Student: One arginine stands out at the site we're studying on BadR, a transcriptional activator from Hyphomicrobiales: it is the only positively charged side chain among the residues lining it. What would a binder have to offer there, and to its neighbours? Here are the two chains.
Target, BadR: MTDNAESESRDENGSALYAFFNEIGIINQLFSTAFRRALPDGMTSAQFTVLNHFARLGGERTPAQLAASFQVTKGAITNTLQKLEEKGYVAIATDPKDRRSKIVTVTDKGLAKREETLAATTPALAQVVEELDVSEIKAALPFLQRVRVHLDKARDEIDFADL
Starting binder, a 65-residue minibinder: SDEEEKEILRERIEFFREIQDILQRAMEKLQEEGSESSQRLFFELAFQYNQLGNIIDINEDFVNQ

In silico complex, binder last:
């Protein structure tokens, strides 16, 4: 009983952290569903996911690297890449280092389409979040960014050194 | 084919959901224990649980393509 306050504090902290990450997961799934519904005709969620990845990170990727990044099959990625290439949004070339592999890059048309898509979703998403307080959202962003930075560091530092 | 790939993705989604169920049960057990080491492991499992949720959503996107 003398350690009850410390035990309750640990229990409360564990419960709060579980609830926090669970809430983030639920919010992400709800927002992704709303975003998916707001996508304009001619842009699937799979296609946008690929374009957004390149917009964020730039550079070149193989289909295998994209499949690993999204945790999907290479076949699913190849299907989506073919559709994006047909639209001129990505370029696919043979990897000079490995002729069995392809190198994928996003085109300027693809990046412009990603921007157009974001703009097209804005009216529907604005209505979905109309009752949210933007000042509270702005105030929360630095905290969420600190959590992200912390988890990035912890993942890099959590290794066998602590075992 | 396209339909064969979608069926593969559906099987992957089922597998990921089964893993999520296992993680949820483990997290509930760790929460009941309440020790500091159980709390650390709880966070690791919660992170994996949420990542699987994102992976499931993405795979569903590729199914519905």

Tutor: That arginine is R36. Around it lie polar residues such as S45 and T49, and farther off are greasy and aromatic ones, including Y18, F21 and F70. Bear in mind that the complexes are computer models and the binding outcomes are predictions drawn from them, not measurements. The starting binder isn't placed with any confidence, so its contacts can't be read at first.

Student: Trial 1 is Q39→W, on the binder's second helix. With no reliable placement, we can't say what Q39 touches. Is the change tolerated without loss of affinity?

Tutor: Yes, tolerated, with predicted affinity about unchanged, so the start remains the best design so far. W39 isn't placed reliably either, so the contacts offer no explanation.

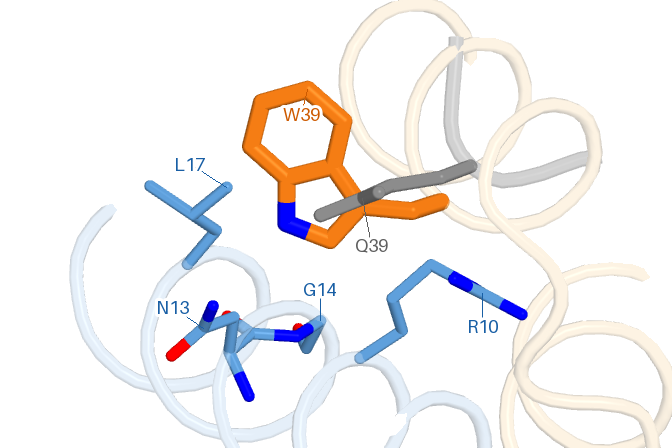
Close-up of Q39→W, with the old side chain in gray, the new one in orange and target residues including L17 and G14 in blue. These views use one predicted model apiece and draw its polar contacts as dashes; the discussion ignores those that don't recur across predictions.

Student: Trial 2 pairs E44→K with A46→M, both on the second helix, and the old contacts are still unreadable. Do they strengthen how the binder holds onto the target?

Tutor: Yes, binding is predicted to be stronger, and both changes are carried forward. M46 now rests against the target's Y18 and F21, while K44 has no lasting contact. A long, greasy side chain plausibly suits those two rings, but the changes came together, so neither gets sole credit.

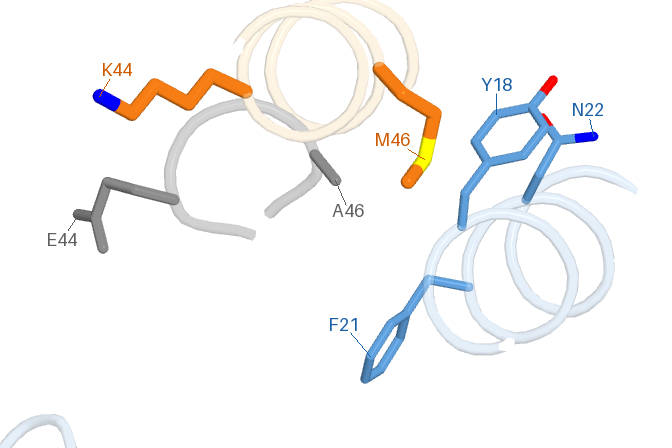
Close-up of E44→K and A46→M, with the target's Y18, F21 and N22.

Student: Trial 3 is Q39→F with F43→L. Q39 makes no lasting contact, and F43 sits against the target's F21. Is this variant worth pursuing for binding?

Tutor: Not for binding; it's predicted to be about level with the best design so far, which stays. F39 reaches L17, Y18 and F21, and its backbone hydrogen-bonds to Y18. L43 still meets F21. Elsewhere, the binder's E5 touches T73 and L30's backbone hydrogen-bonds to Y18. The contacts don't explain why these additions bring no gain.

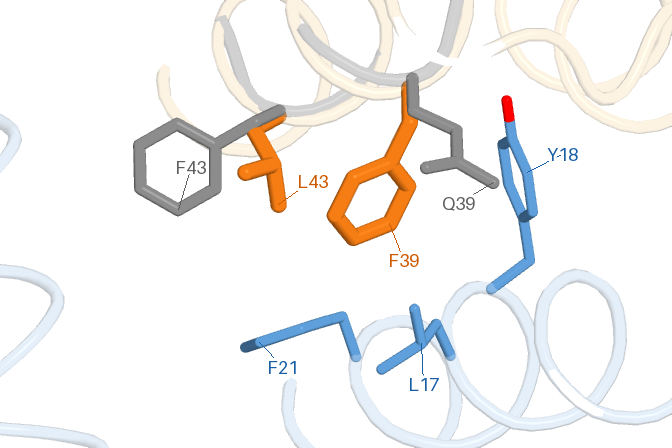
Close-up of Q39→F and F43→L, the old binder laid onto the new pose, with the target's L17, Y18 and F21.

Student: Trial 4 is R12→M and Q31→M on the first helix, plus D61→W near the end of the second. R12's side chain hydrogen-bonds to the backbone of the target's Q71 and lies against V72 and T73. Q31 only grazes Y18. D61 forms a salt bridge with R36 and also touches S45. Is the set tolerated without loss of affinity?

Tutor: No, a large loss of affinity is predicted, and the best design so far stays. The new side chains have no trustworthy placement. Neither methionine nor tryptophan carries a charge, so the lost partner for R36 is a likely factor, though the three changes can't be separated.

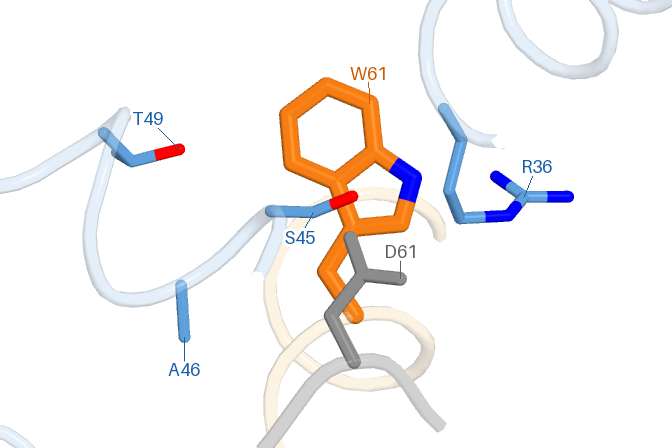
Close-up of D61→W, with the target's R36, S45, A46 and T49.

Student: Trial 5 is E5→D on the first helix, with Q39→F and N59→Q on the second. E5 hydrogen-bonds to the target's T73 and touches G75 and A76. Q39 has no lasting contact. N59's side chain hydrogen-bonds to Q71's backbone and lies against V72. Does the trio strengthen the hold on the target?

Tutor: Yes, it's predicted to bind better, and all three changes are carried forward. D5 keeps T73 and G75, F39 meets L17, and Q59 keeps the bond to Q71's backbone. Elsewhere, the binder's I8 gains T73, I58 gains T49, and L9 trades A76 for V72, while R12 loses V72. Greasy F39 probably suits L17 better than polar Q39 does, but no single change is isolated.

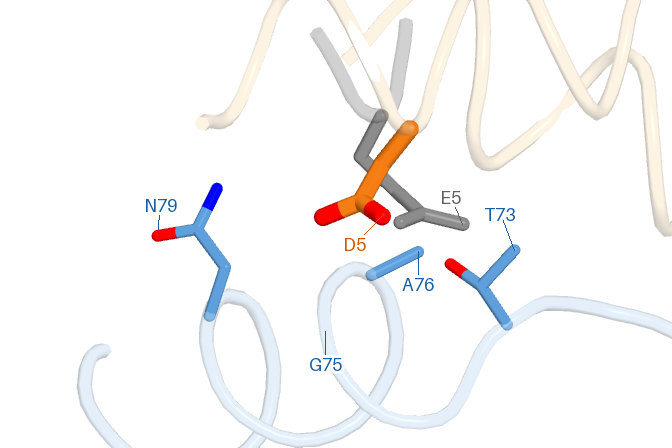
Close-up of E5→D, with the target's T73, G75, A76 and N79.

Student: Trial 6 is E14→V on the first helix and Q59→N on the second. E14 has no lasting contact, and Q59 has its side-chain bond to Q71's backbone. Is this variant worth pursuing for binding?

Tutor: No, it's predicted to bind far worse, so the best design so far stays. Yet V14 also lacks a lasting contact, and N59 still bonds to Q71's backbone. The contacts don't account for the drop.

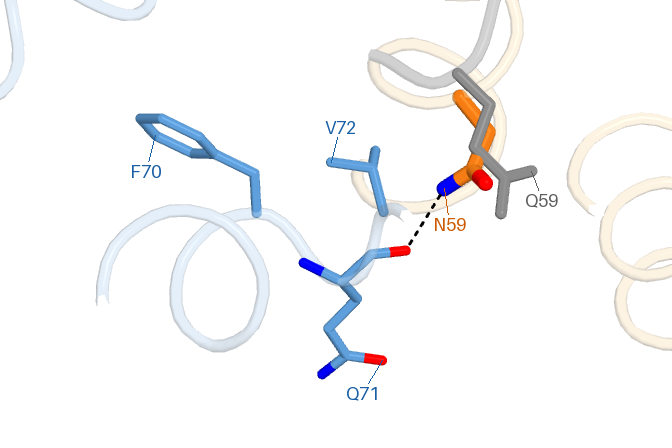
Close-up of Q59→N, with the target's F70, Q71 and V72.

Student: Trial 7 is D57→R with F62→D, both on the second helix. D57 hydrogen-bonds to the target's Q29. F62 is surrounded by A46, F70, V72, A76, I77 and T80. Is that tolerated without loss of affinity?

Tutor: No, the predicted loss is large, and the best design so far is kept. Neither new side chain is placed reliably. A charged aspartate is a poor match for F62's mostly greasy surroundings, which probably contributes, but R57 may share the blame.

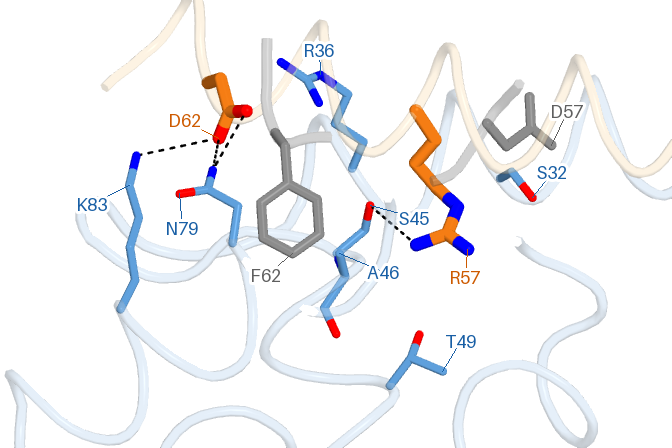
Close-up of D57→R and F62→D, with target residues including R36, A46 and T49.

Student: Trial 8 is L9→F on the first helix, with D57→W and Q59→Y on the second. L9 rests on the target's V72, D57 bonds to Q29, and Q59 bonds to Q71's backbone. Do these strengthen the hold on the target?

Tutor: No, binding is predicted to be much weaker, and the best design so far stands. None of the three new side chains has a dependable position. All are bulkier than what they replace, so crowding is a plausible cause, but the trial can't say where.

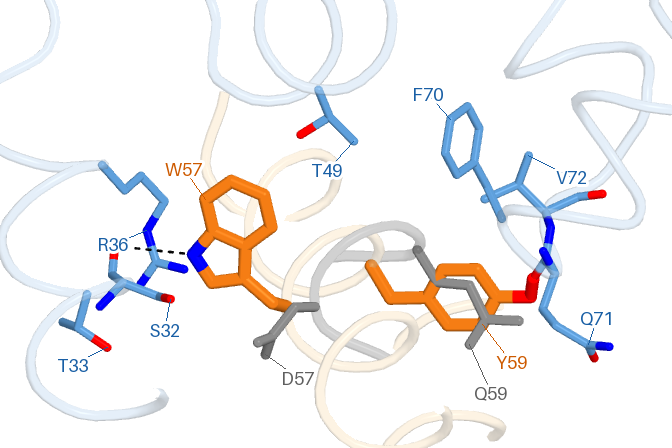
Close-up of D57→W and Q59→Y, with target residues including R36, F70 and Q71.

Student: Trial 9 is D57→N alone. D57 has its hydrogen bond to Q29. Is the N57 variant worth pursuing for binding?

Tutor: Yes, it's predicted to bind better, and N57 is carried forward. It keeps the bond to Q29, even though the binder's D2 loses one to N79. The contacts alone don't show a gain; perhaps a neutral side chain is simply less costly to bury here than a charged one.

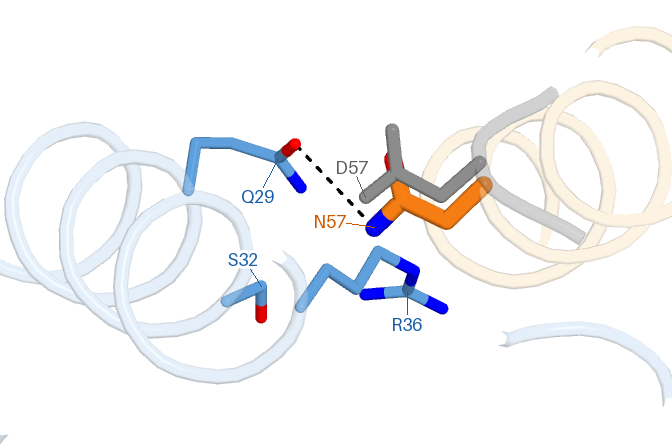
Close-up of D57→N, with the target's Q29, S32 and R36.

Student: Trial 10 is I58→T, on the second helix. I58 lies against the target's T49 and F70. Is it tolerated without loss of affinity?

Tutor: No, affinity is predicted to drop, and I58 stays in the best design so far. T58 still meets F70 but loses T49, and R12's bond to Q71's backbone goes too. Threonine is smaller and less greasy, which probably weakens the fit.

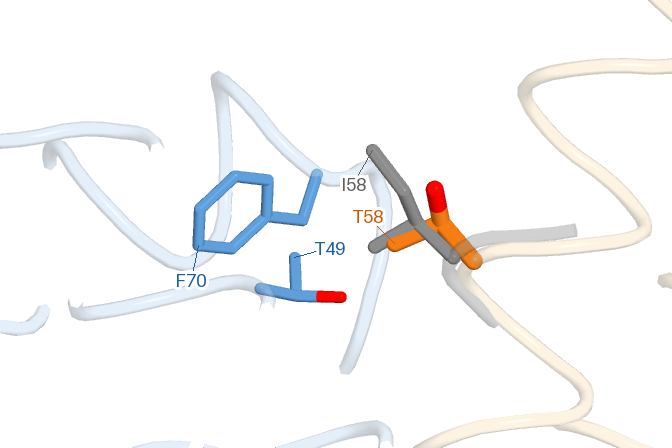
Close-up of I58→T, with the target's T49 and F70.

Student: Trial 11 is D5→E with K44→E, returning both positions to their starting residues. D5 bonds to T73 and touches G75; K44 now rests on the target's I158. Does this strengthen the hold on the target?

Tutor: No, binding is predicted to be far weaker, so D5 and K44 remain. E5 keeps both of D5's contacts, E44 loses I158, and Q59 gains V72. In the target's sequence, I158 sits between two acids, E157 and D159, so a negative charge may be unwelcome nearby. Still, the contacts don't explain so large a drop.

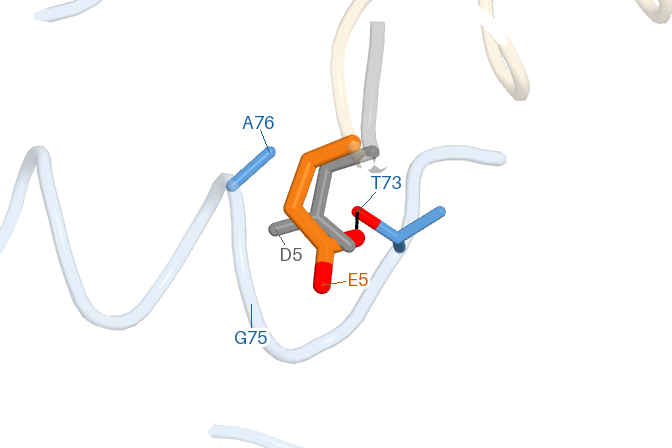
Close-up of D5→E, with the target's T73, G75 and A76.

Student: Trial 12 is D5→E with F62→L. D5 has T73 and G75, and F62 has its surroundings of A46, F70, V72, A76, I77 and T80. Is this variant worth pursuing for binding?

Tutor: No, it's predicted to bind far worse, and the best design so far stays. Neither new side chain is placed with confidence. Leucine is greasy but smaller than phenylalanine and has no ring, so it may fill the space poorly. D5→E came along, so the cause isn't isolated.

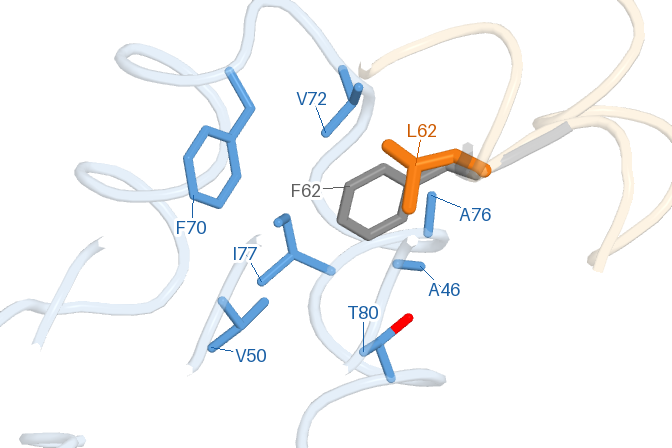
Close-up of F62→L, the variant laid onto the earlier design's pose, with target residues including A46, F70 and I77.

Student: Trial 13 is S35→E, in the loop between the helices, where S35 has no lasting contact. Is it tolerated without loss of affinity?

Tutor: Yes, tolerated, with predicted affinity about unchanged, so S35 stays. E35 merely brushes the target's Y18, and so slight a contact probably counts for little.

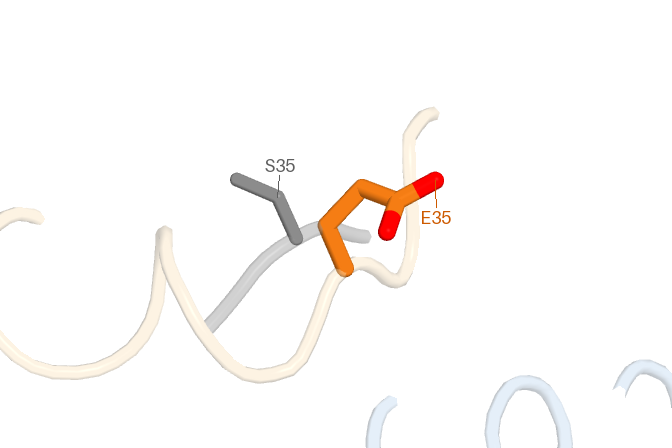
Close-up of S35→E, the old binder laid onto the new pose, with no target residue near enough to be drawn.

Student: Trial 14 is F42→V with Q51→K, on the second helix. F42 sits against the target's Y18, and Q51 has no lasting contact. Do they strengthen the hold on the target?

Tutor: Yes, stronger binding is predicted, and both changes are carried forward. V42 still meets Y18, now joined there by the binder's F43 and M46, and D2 bonds to N79 again. K51 remains without a lasting contact. The smaller valine may leave its neighbours more room at Y18, though K51's share is unknown.

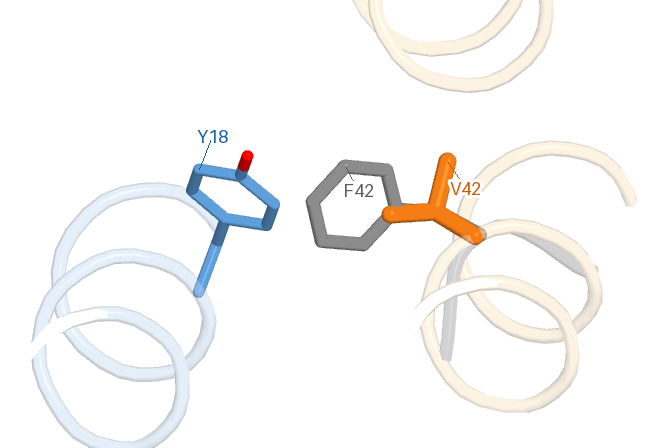
Close-up of F42→V, the old binder laid onto the new pose, with the target's Y18.

Student: Trial 15 is D61→P alone. D61 has its salt bridge with R36, hydrogen bonds to S45 and T49, and contact with A46. Is the P61 variant worth pursuing for binding?

Tutor: No, it's predicted to bind far worse, and D61 stays. The model no longer settles on a reliable placement. Proline, like the tryptophan of trial 4, has no negative charge to offer R36, which likely matters.

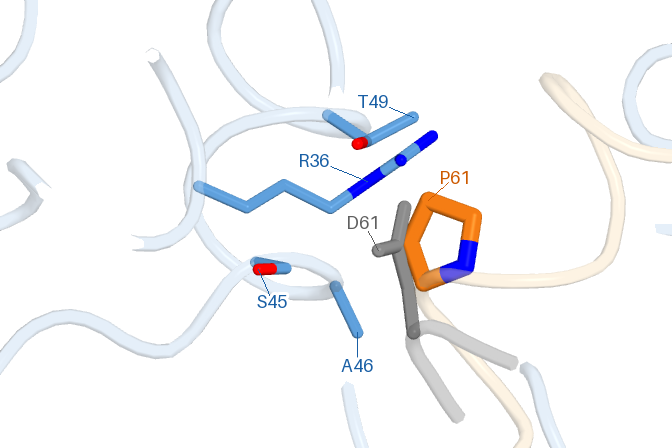
Close-up of D61→P, with the target's R36, S45, A46 and T49.

Student: Trial 16 is E36→I, F43→L and N54→E, all on the second helix. E36 has no lasting contact, F43 meets the target's L17, Y18 and F21, and N54 hydrogen-bonds to N28 and Q29. Is the set tolerated without loss of affinity?

Tutor: No, a loss of affinity is predicted, and the best design so far stays. I36 still finds no partner, L43 just grazes F21, and E54 loses both bonds. Lost ring contact and lost hydrogen bonds probably both contribute, but the trial doesn't separate them.

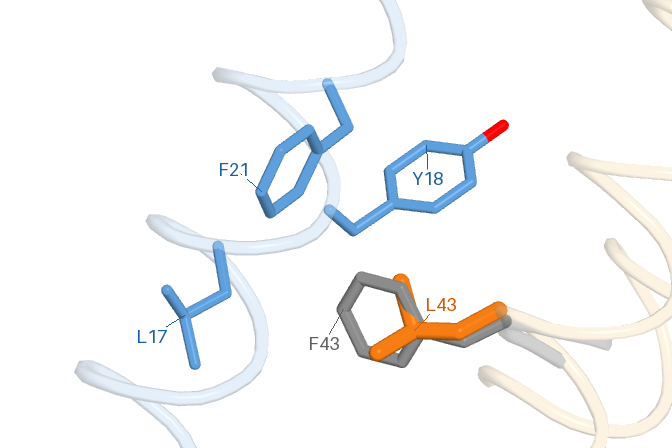
Close-up of F43→L, with the target's L17, Y18 and F21.

Student: So which design comes out on top overall?

Tutor: The one from trial 14, predicted to bind far better than the start, with a confidently modelled interface.
Final binder: SDEEDKEILRERIEFFREIQDILQRAMEKLQEEGSESSFRLVFKLMFQYNKLGNIINIQEDFVNQ

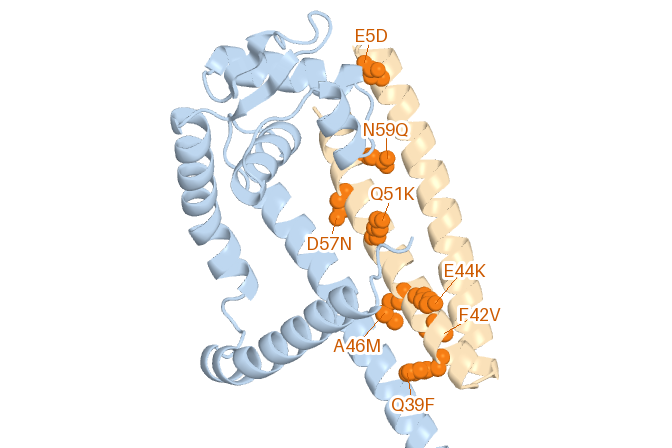
The whole final complex, target in pale blue and binder in pale orange, with the side chains that differ from the start as orange spheres.

Student: What does this target want from a binder, then?

Tutor: Opposite R36, the predictions favor a negative charge: D61 also bonds to S45 and T49, and replacing it with proline alone was costly. F62 fills the mostly greasy surroundings of A46, F70, V72, A76 and I77. Aspartate and leucine there both came with large predicted losses, though always alongside another change.

Position 58 favors a greasy side chain that reaches both T49 and F70, as isoleucine does. Around L17, Y18 and F21, the final design uses F39, V42, F43 and M46. Leucine at 43 was neutral in one set and part of a worse one in another, so the case for phenylalanine there is modest.

For hydrogen bonds, N57 is the clearest lesson: on its own, it beat aspartate while keeping Q29. N54 serves N28 and Q29, R12 and Q59 reach Q71's backbone, and D5 holds T73. Evidence for those four comes only from combined changes. K44 is similar: lysine arrived in a better set, and glutamate returned in a much worse one.

What to avoid, as the predictions have it, is losing the charge at 61 or trimming the greasy side chain at 58. Be wary, too, of polar or smaller replacements at 62 and bulky ones at 57. The loop at 35 seems to matter little, at least for serine versus glutamate. And since similar contacts sometimes came with very different outcomes, a contact list is a guide, not a verdict.